The target is a SAM domain-containing protein from Rotaria.

Target sequence: MQSLHYNNGSIKLTRERATMVSRWESHEVARWIAGLAGIQSDISEIFLKHCINGAALEILLREDLIHMGIIKLDQQLILMQSIDLLLTLV

Starting binder sequence: MSEEEELEEFKREFEEEAEKRRKRADEYLRENGPDADRFYEIMKRLADRFLKKFKREFPDPELTREFREFLNRELEEYKKEFEEELEEER

Modelled complex:
């Protein structure tokens, strides 16, 4: 594996991944949610019901999760951390 | 590569992503009720992700402090500009 190529391109890959995610439709966001470890099975349907698309992920706050009916703290924290990693690590 | 050059690259990347985030947050908040505290929190989450990535890649505490100070200045400027735009639209 060429670790130098990954290091040299990591910032560029991050921007490309975030741009790609910002174009996700709500069904793509829901599918990604459904794959998260530790997330209750109904959470993906809640995101789909509220039409949360990829662009919305960038501005979503924990307060929004509460308003969507996601009231368990562990679920909120997993979601916010996962969204942060998705938008940063790419 | 020099660490000074990497710091400047991180600053540039943040400025590009922050401007995208600002525009999206501005559009959303204008439609759903302008809220400077919420705007600040949206921008702060981006800054926190950049700082976390920077700290992970550079073990130099002085460079980390410089980047954090840059991010804090940018956040204050973004919030100030948001508040000024609200005053102009009243």
């Amino acid at each position: 594996m060429q670790s130098l190529h990954y290091n040299n391109g990591s910032i560029k890959l991050t921007r490309e991944r975030a741009t790609m995610v910002s174009r996700w439709e709500s069904h793509e966001v829901a599918r990604w949610i459904a794959g998260l470890a530790g997330i209750q099975s109904d959470i993906s349907e809640i995101f789909l019901k509220h039409c949360i698309n990829g662009a919305a992920l960038e501005i979503l706050l924990r307060e929004d999760l509460i308003h969507m009916g996601i009231i368990k703290l562990d679920q909120q924290l997993i979601l916010m951390q996962s969204i942060d990693l998705l938008l940063t690590l790419v | 590569m020099s660490e000074e050059e990497e710091l400047e690259e991180f600053k540039r990347e943040f400025e590009e992503e922050a401007e995208k985030r600002r525009k999206r947050a501005d559009e959303y908040l204008r439609e759903n009720g302008p809220d400077a505290d919420r705007f600040y929190e949206i921008m702060k989450r981006l800054a926190d992700r950049f700082l976390k990535k920077f700290k992970r890649e550079f073990p130099d505490p002085e460079l980390t402090r410089e980047f954090r100070e840059f991010l804090n200045r940018e956040l204050e400027e973004y919030k100030k500009e948001f508040e000024e735009e609200l005053e102009e639209e009243r």

All structures and outcomes here are computed predictions, and none has been tested by experiment.

The first round changes the binder's K to R at position 20 and R to Q at position 49. K20, in helix 1, grazes target T19; R49, in helix 2, lies against target L87 and salt-bridges D84. Would this variant be a stronger or a weaker candidate for binding?

Stronger, the model predicts, and it becomes the running best. The pose shifts: R20 brushes target R15, A18, T19 and E58, while Q49 hydrogen-bonds to D84 and rests on T88. A neutral amide apparently suffices beside D84, though either change could explain the gain.

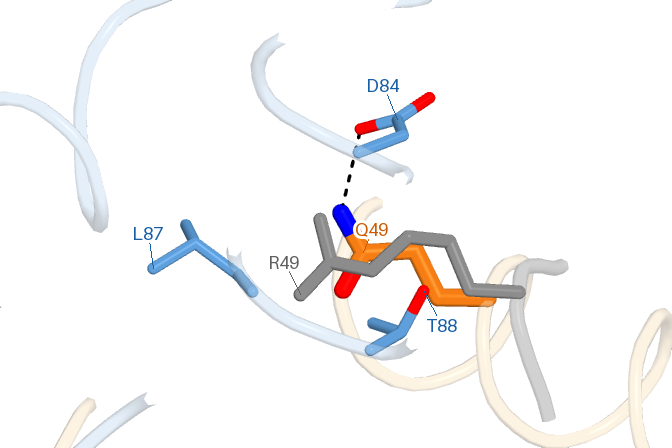
R to Q at position 49 near target D84, L87 and T88, with the old side chain gray, the new one orange and the target blue. Each close-up shows one of several predicted models, with close polar atoms joined by dashes; only those that persist from model to model count as bonds in the text.

Next come E to D at position 13, R to F at 45 and R to H at 56. E13 touches target I11 and salt-bridges R15, R45 touches target M80 and salt-bridges D84, and R56 grazes target L89. Where does this variant stand relative to the running best?

Far behind in predicted binding, with no reliable placement on the target. Phenylalanine cannot pair with an acid, and the shorter aspartate may not reach target R15.

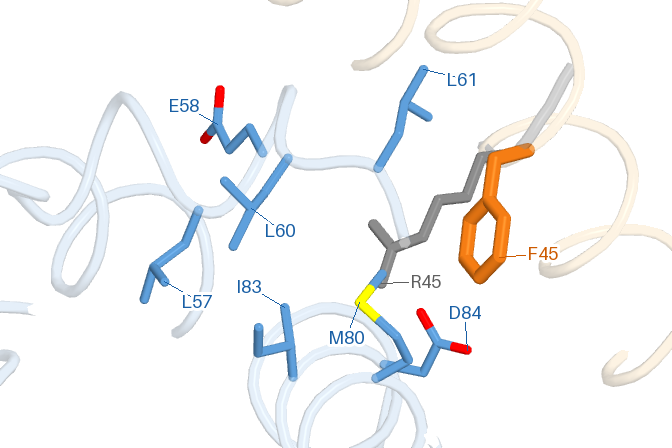
R to F at position 45, overlaid on the earlier pose, with target L57, E58, L60, L61, M80, I83 and D84.

Now take E to L at position 17, Q to M at 49 and R to H at 56. E17 skims target R15 and A18, Q49 hydrogen-bonds to target D84, and R56 grazes target L89. Which is predicted to bind more tightly, this variant or the running best?

The variant, which takes over. L17 packs against target T14 and R15, M49 against D84, L85 and T88, and H56 makes no lasting contact. Binder F50 and K53 also reach target I11. Added nonpolar packing plausibly helps.

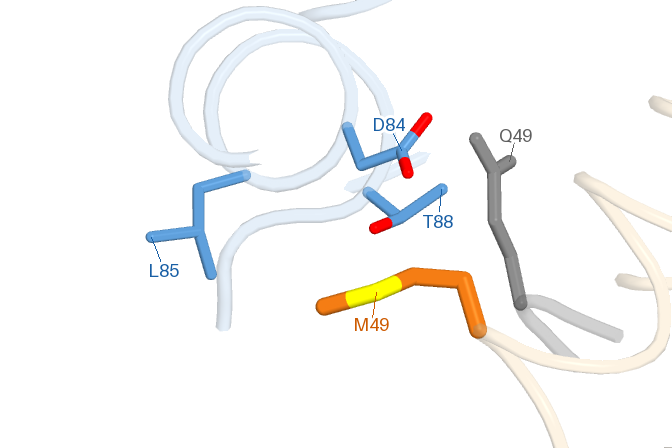
Q to M at position 49, with target D84, L85 and T88.

Consider S to A at position 2, E to A at 6 and R to H at 21. Only R21 engages the target, lying along E58 and hydrogen-bonding to its backbone. Is this a stronger or a weaker candidate?

Much weaker, by prediction, and its position is uncertain. The likeliest cause is that histidine lacks arginine's reach.

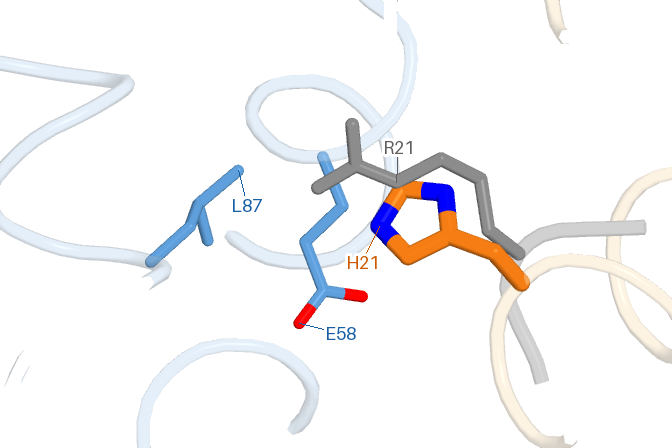
R to H at position 21, with target E58 and L87.

This round makes F to W at position 10, L to A at 17, R to N at 21 and R to A at 45. F10 touches target I11, L17 touches T14 and R15, and R21 touches E58. R45 now hydrogen-bonds to the target backbone at E58 and L60, besides meeting M80 and D84. Where does the variant stand?

Far behind, the model says, with no convincing complex. Alanine cannot supply R45's polar bonds, but so much changes that blame cannot be assigned.

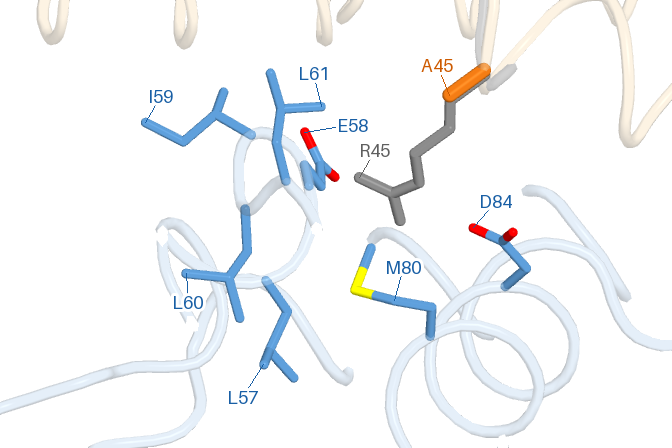
R to A at position 45, overlaid on the earlier pose, with target L57 through L61, M80 and D84.

Take S to L at position 2, R to A at 12 and R to Y at 45. S2 and R12 have no stable target contacts, while R45 links the target's backbone to D84. Which should bind more tightly, variant or running best?

The running best, by a wide predicted margin; the variant finds no dependable pose. Position 45 is the main suspect, since tyrosine offers a hydroxyl but no positive charge.

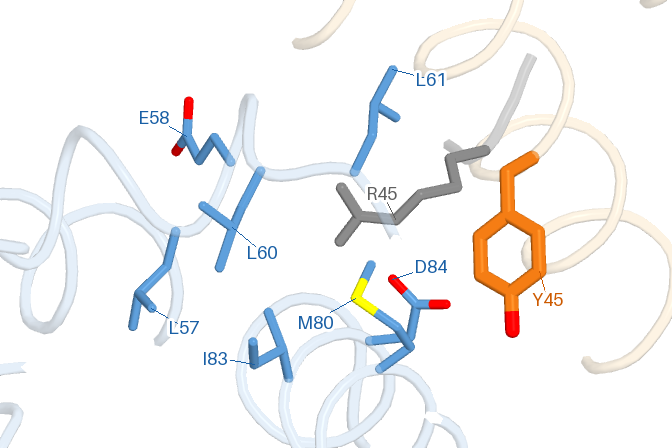
R to Y at position 45, overlaid on the earlier pose, with target L57, E58, L60, L61, M80, I83 and D84.

The changes here are E to G at position 6, Y to A at 28, R to M at 45 and E to D at 57. Y28 rests on target I59, R45 holds target D84 and the backbone, and the binder's E6 and E57 have no steady partner. Stronger or weaker?

Far weaker in the prediction, without a trustworthy pose. Methionine is long but lacks arginine's charge and hydrogen-bond donors, and alanine probably leaves target I59 less covered.

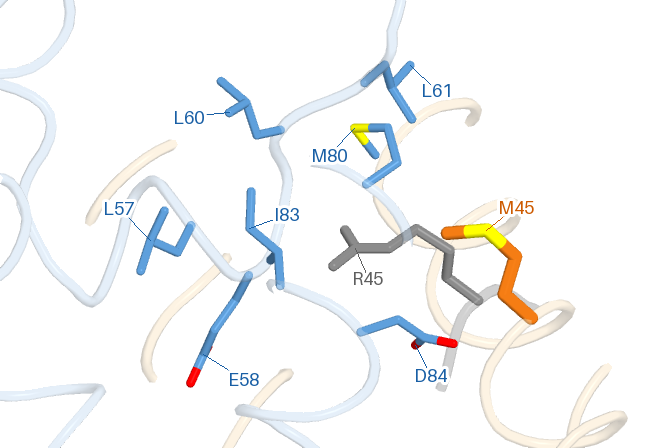
R to M at position 45, with target L57, E58, L60, L61, M80, I83 and D84.

Now come F to Y at position 10, R to Y at 24 and I to Y at 42. F10 meets target I11, and I42 meets I59 and L61. R24 hydrogen-bonds to target S22, lies on A55 and salt-bridges E58. Where does this leave the variant?

Far behind in modelled binding, with no clear docking position. Rings at 24 and 42 may crowd the surface around target E58 and I59.

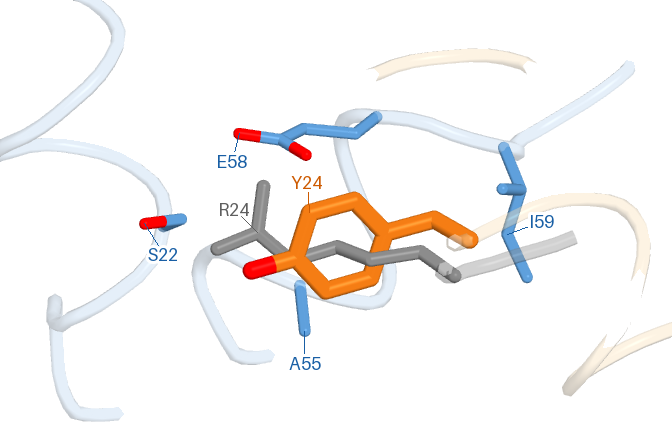
R to Y at position 24, with target S22, A55, E58 and I59.

Consider R to S at position 12, E to M at 13, R to Q at 21 and R to G at 45. Binder R12 has no steady partner, but E13 pairs with target R15, R21 bonds to E58's backbone, and R45 pairs with D84. Which design is expected to bind more tightly?

The running best, by far. The variant cannot be placed reliably, probably because it gives up charge pairing on both helices.

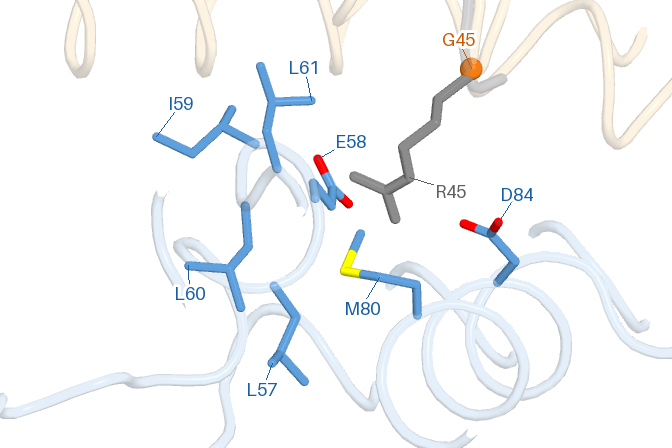
R to G at position 45, overlaid on the earlier pose, with target L57 through L61, M80 and D84.

Next are F to Y at position 10, R to A at 24 and L to R at 46. F10 touches target I11, R24 bonds to S22 and E58, and L46 only brushes T88. Would this be a stronger or a weaker candidate?

Much weaker, as computed, and no pose is credible. Alanine cannot bond to target E58, and arginine at 46 may fit poorly where leucine sat.

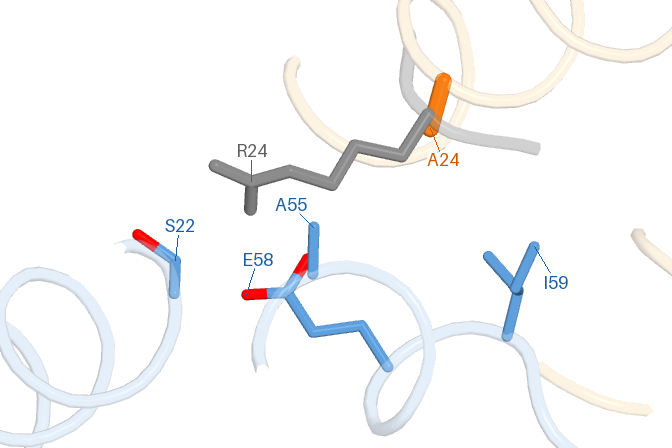
R to A at position 24, overlaid on the earlier pose, with target S22, A55, E58 and I59.

This round has A to L at position 25 and K to L at 53. A25 grazes target I59, and K53 lies against target I11 and V90. Where does the variant stand?

Far behind in the prediction, with its placement unresolved. The contacts do not explain this well, although leucine may be too bulky at 25 or too nonpolar at 53.

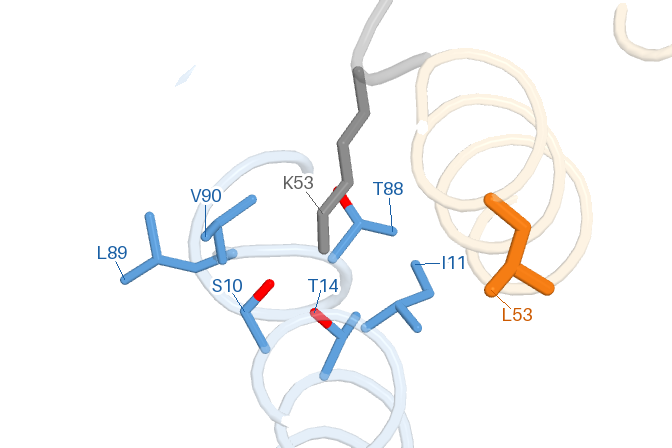
K to L at position 53, overlaid on the earlier pose, with target S10, I11, T14, T88, L89 and V90.

Take L to Q at position 46 and F to M at 50. L46 skims target T88, and F50 packs against target I11. Which binds more tightly in the model, variant or running best?

The running best does. Q46 and M50 merely brush target T88, and both position 50 and binder F10 lose touch with target I11. Thinner hydrophobic cover there may be the cost.

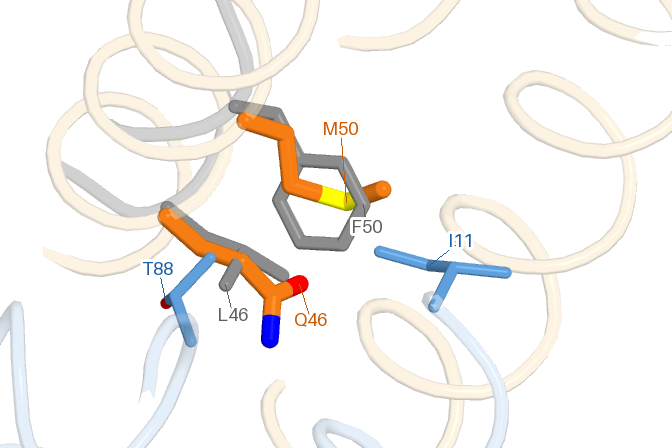
F to M at position 50 and L to Q at 46, with target I11 and T88.

Helix 1 now receives E to R at position 13, R to S at 20, R to L at 21 and R to L at 24. E13 pairs with target R15, R20 hydrogen-bonds to T19, and R21 and R24 hold E58. Stronger or weaker?

Far weaker, the model predicts, with no settled pose. Arginine at 13 would likely repel target R15, and leucines cannot hydrogen-bond to E58.

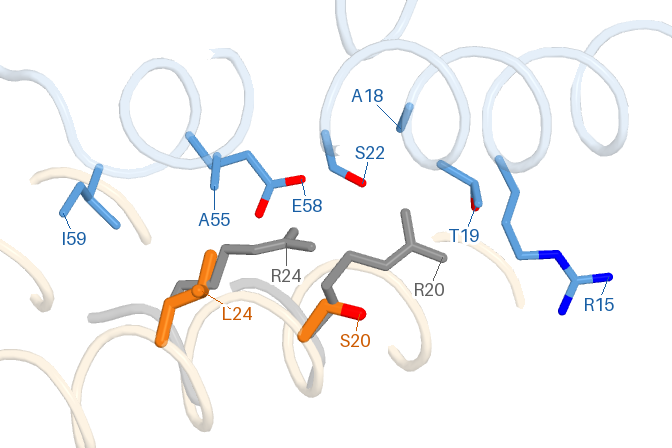
R to L at position 24 and R to S at 20, overlaid on the earlier pose, with target R15, A18, T19, S22, A55, E58 and I59.

Consider R to K at position 20 and I to V at 42. R20 hydrogen-bonds to target T19, and I42 sits against target I59 and L61. Where does this variant stand?

Far behind in predicted binding, with no reliable complex. Both changes are conservative, and the contacts hardly explain so large a drop; losing the T19 bond and some packing together may contribute.

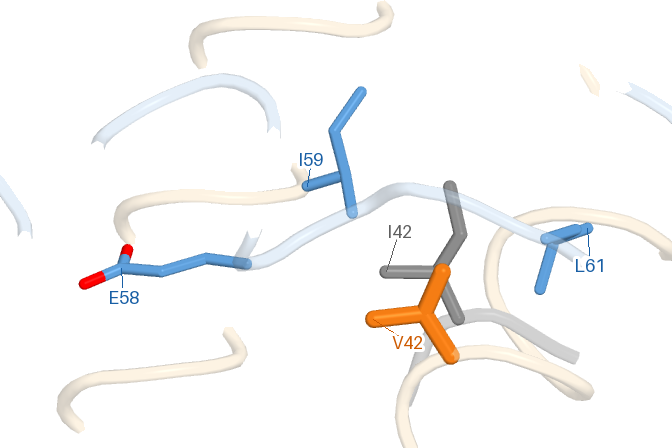
I to V at position 42, with target E58, I59 and L61.

Next come E to R at position 6, R to N at 24, M to Q at 49 and D to S at 60. R24 engages target S22, A55 and E58, M49 touches target D84, L85 and T88, and binder E6 and D60 have no lasting contacts. Which design should bind more tightly?

The variant, by prediction, and it becomes the running best. R6 touches target N7, N24 hydrogen-bonds to E58, Q49 lies on D84 and T88, and S60 stays unengaged. Binder R45 gains target L61, while R20 and R21 lose their hydrogen bonds and F10 leaves target I11. No single change can be credited, but a compact amide seems to suit position 24, where tyrosine, alanine and leucine variants fared poorly.

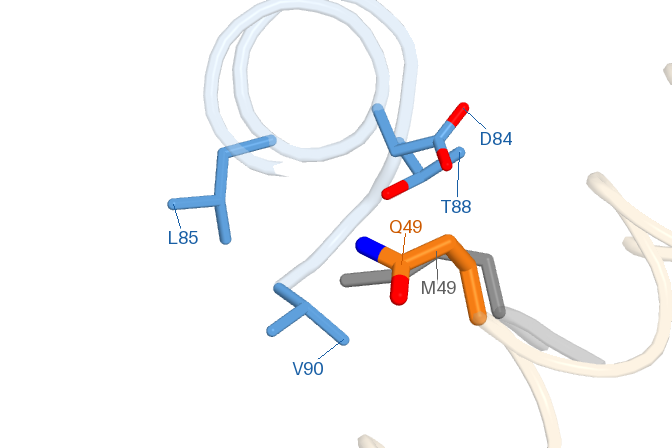
M to Q at position 49, with target D84, L85, T88 and V90.

Now take R to H at position 20, K to Y at 52 and K to R at 53. R20 currently touches target A18 and salt-bridges E58, K52 has no steady contact, and K53 rests on target V90. Stronger or weaker?

Stronger, the model suggests, so these changes carry forward. H20 hydrogen-bonds to target E58 and R53 to the backbone of T88, while Y52 finds no lasting partner. Binder E13 also bonds to target T14. These hydrogen bonds may together steady the helices on the target.

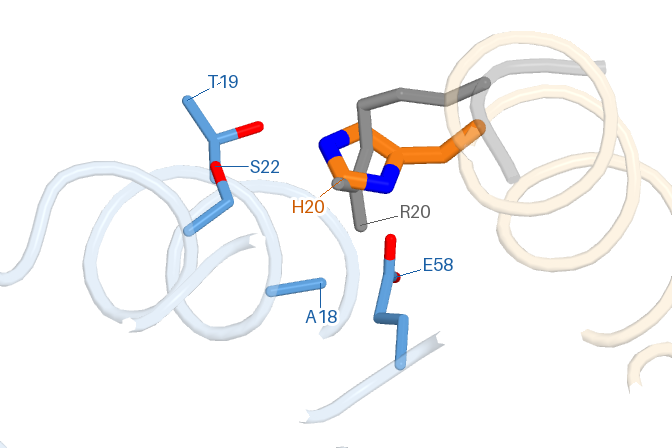
R to H at position 20, with target A18, T19, S22 and E58.

This round makes Y to L at position 28, I to V at 42 and L to A at 71. Y28 touches target I59, I42 touches I59 and L61, and L71, in helix 3, has no stable target contact. Where does the variant stand?

Behind in predicted binding. L28 meets target A55 and I59, V42 keeps I59 and L61, A71 stays clear, and binder L17 and F50 gain target T88. The contacts do not explain the decline; smaller side chains may pack less snugly, including within the binder.

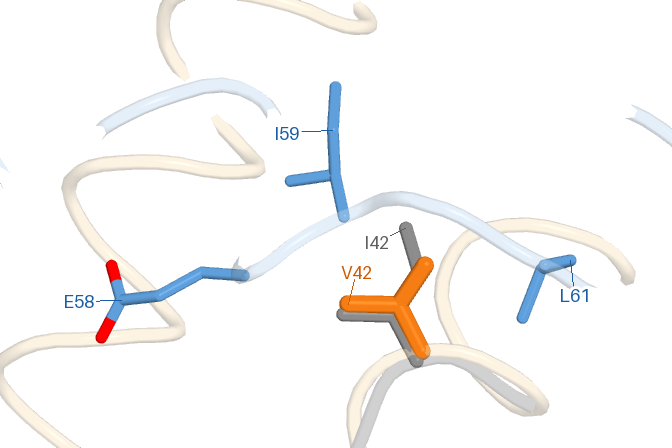
I to V at position 42, with target E58, I59 and L61.

Consider S to T at position 2 and I to V at 42. S2, in a loop, has no steady contact, while I42 spans target I59 and L61. Which is predicted to bind more tightly, variant or running best?

The running best does. T2 remains unengaged, V42 touches only target I59, and binder E13 and Q49 lose packing against target T14 and T88. Every valine variant falls behind, suggesting that isoleucine's extra carbon fills this spot better.

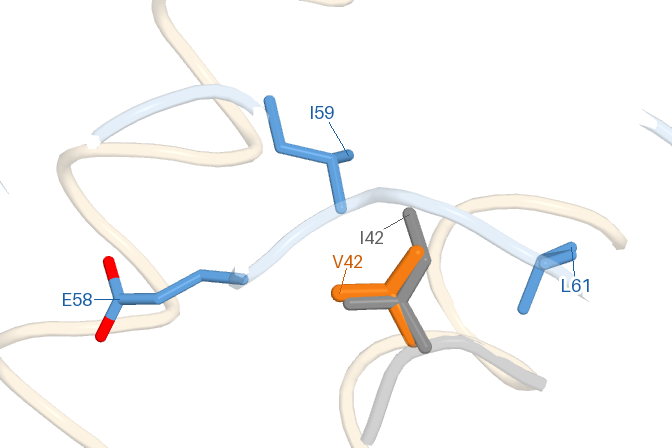
I to V at position 42, with target E58, I59 and L61.

The best design overall is the one that introduces H20, Y52 and R53. It has a confidently modelled interface and is predicted to bind far better than the start.

Final binder sequence: MSEEERLEEFKREFEELAEHRRKNADEYLRENGPDADRFYEIMKRLADQFLYRFKHEFPSPELTREFREFLNRELEEYKKEFEEELEEER

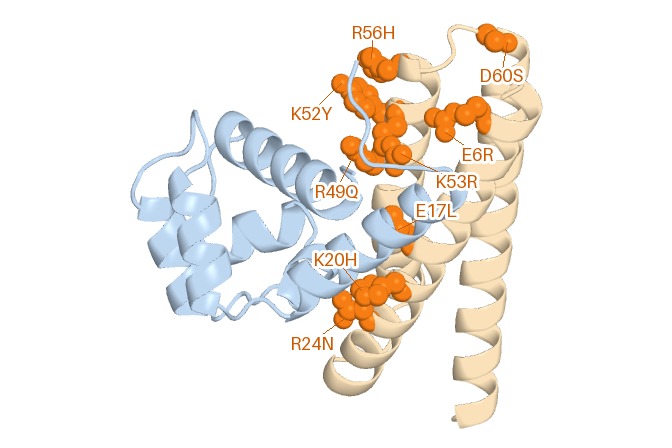
The final complex, with the target pale blue, the binder pale orange and side chains that differ from the start as orange spheres.

The predictions favor arginine at binder position 45, pairing with target D84 and hydrogen-bonding to the backbone of L57, E58 and L60. Beside it, I42 and Y28 cover the target's hydrophobic I59, I42 and E41 lie against L61, and R38 pairs with D64. Target E58 appears to want hydrogen-bond donors at 20 and 24, here histidine and asparagine, with the long R21 alongside. Around target I11, T14 and R15, the favored arrangement is glutamates at 13 and 16 with leucine at 17. Near target D84 and T88, glutamine or methionine works at 49, and arginine at 53 reaches the backbone.

The predictions argue against replacing R45 or R21, shrinking or enlarging I42, putting nonpolar or aromatic residues at 24, reversing the charge at 13, or trading away L46 and F50. Because changes always come in groups, each of these preferences remains an inference.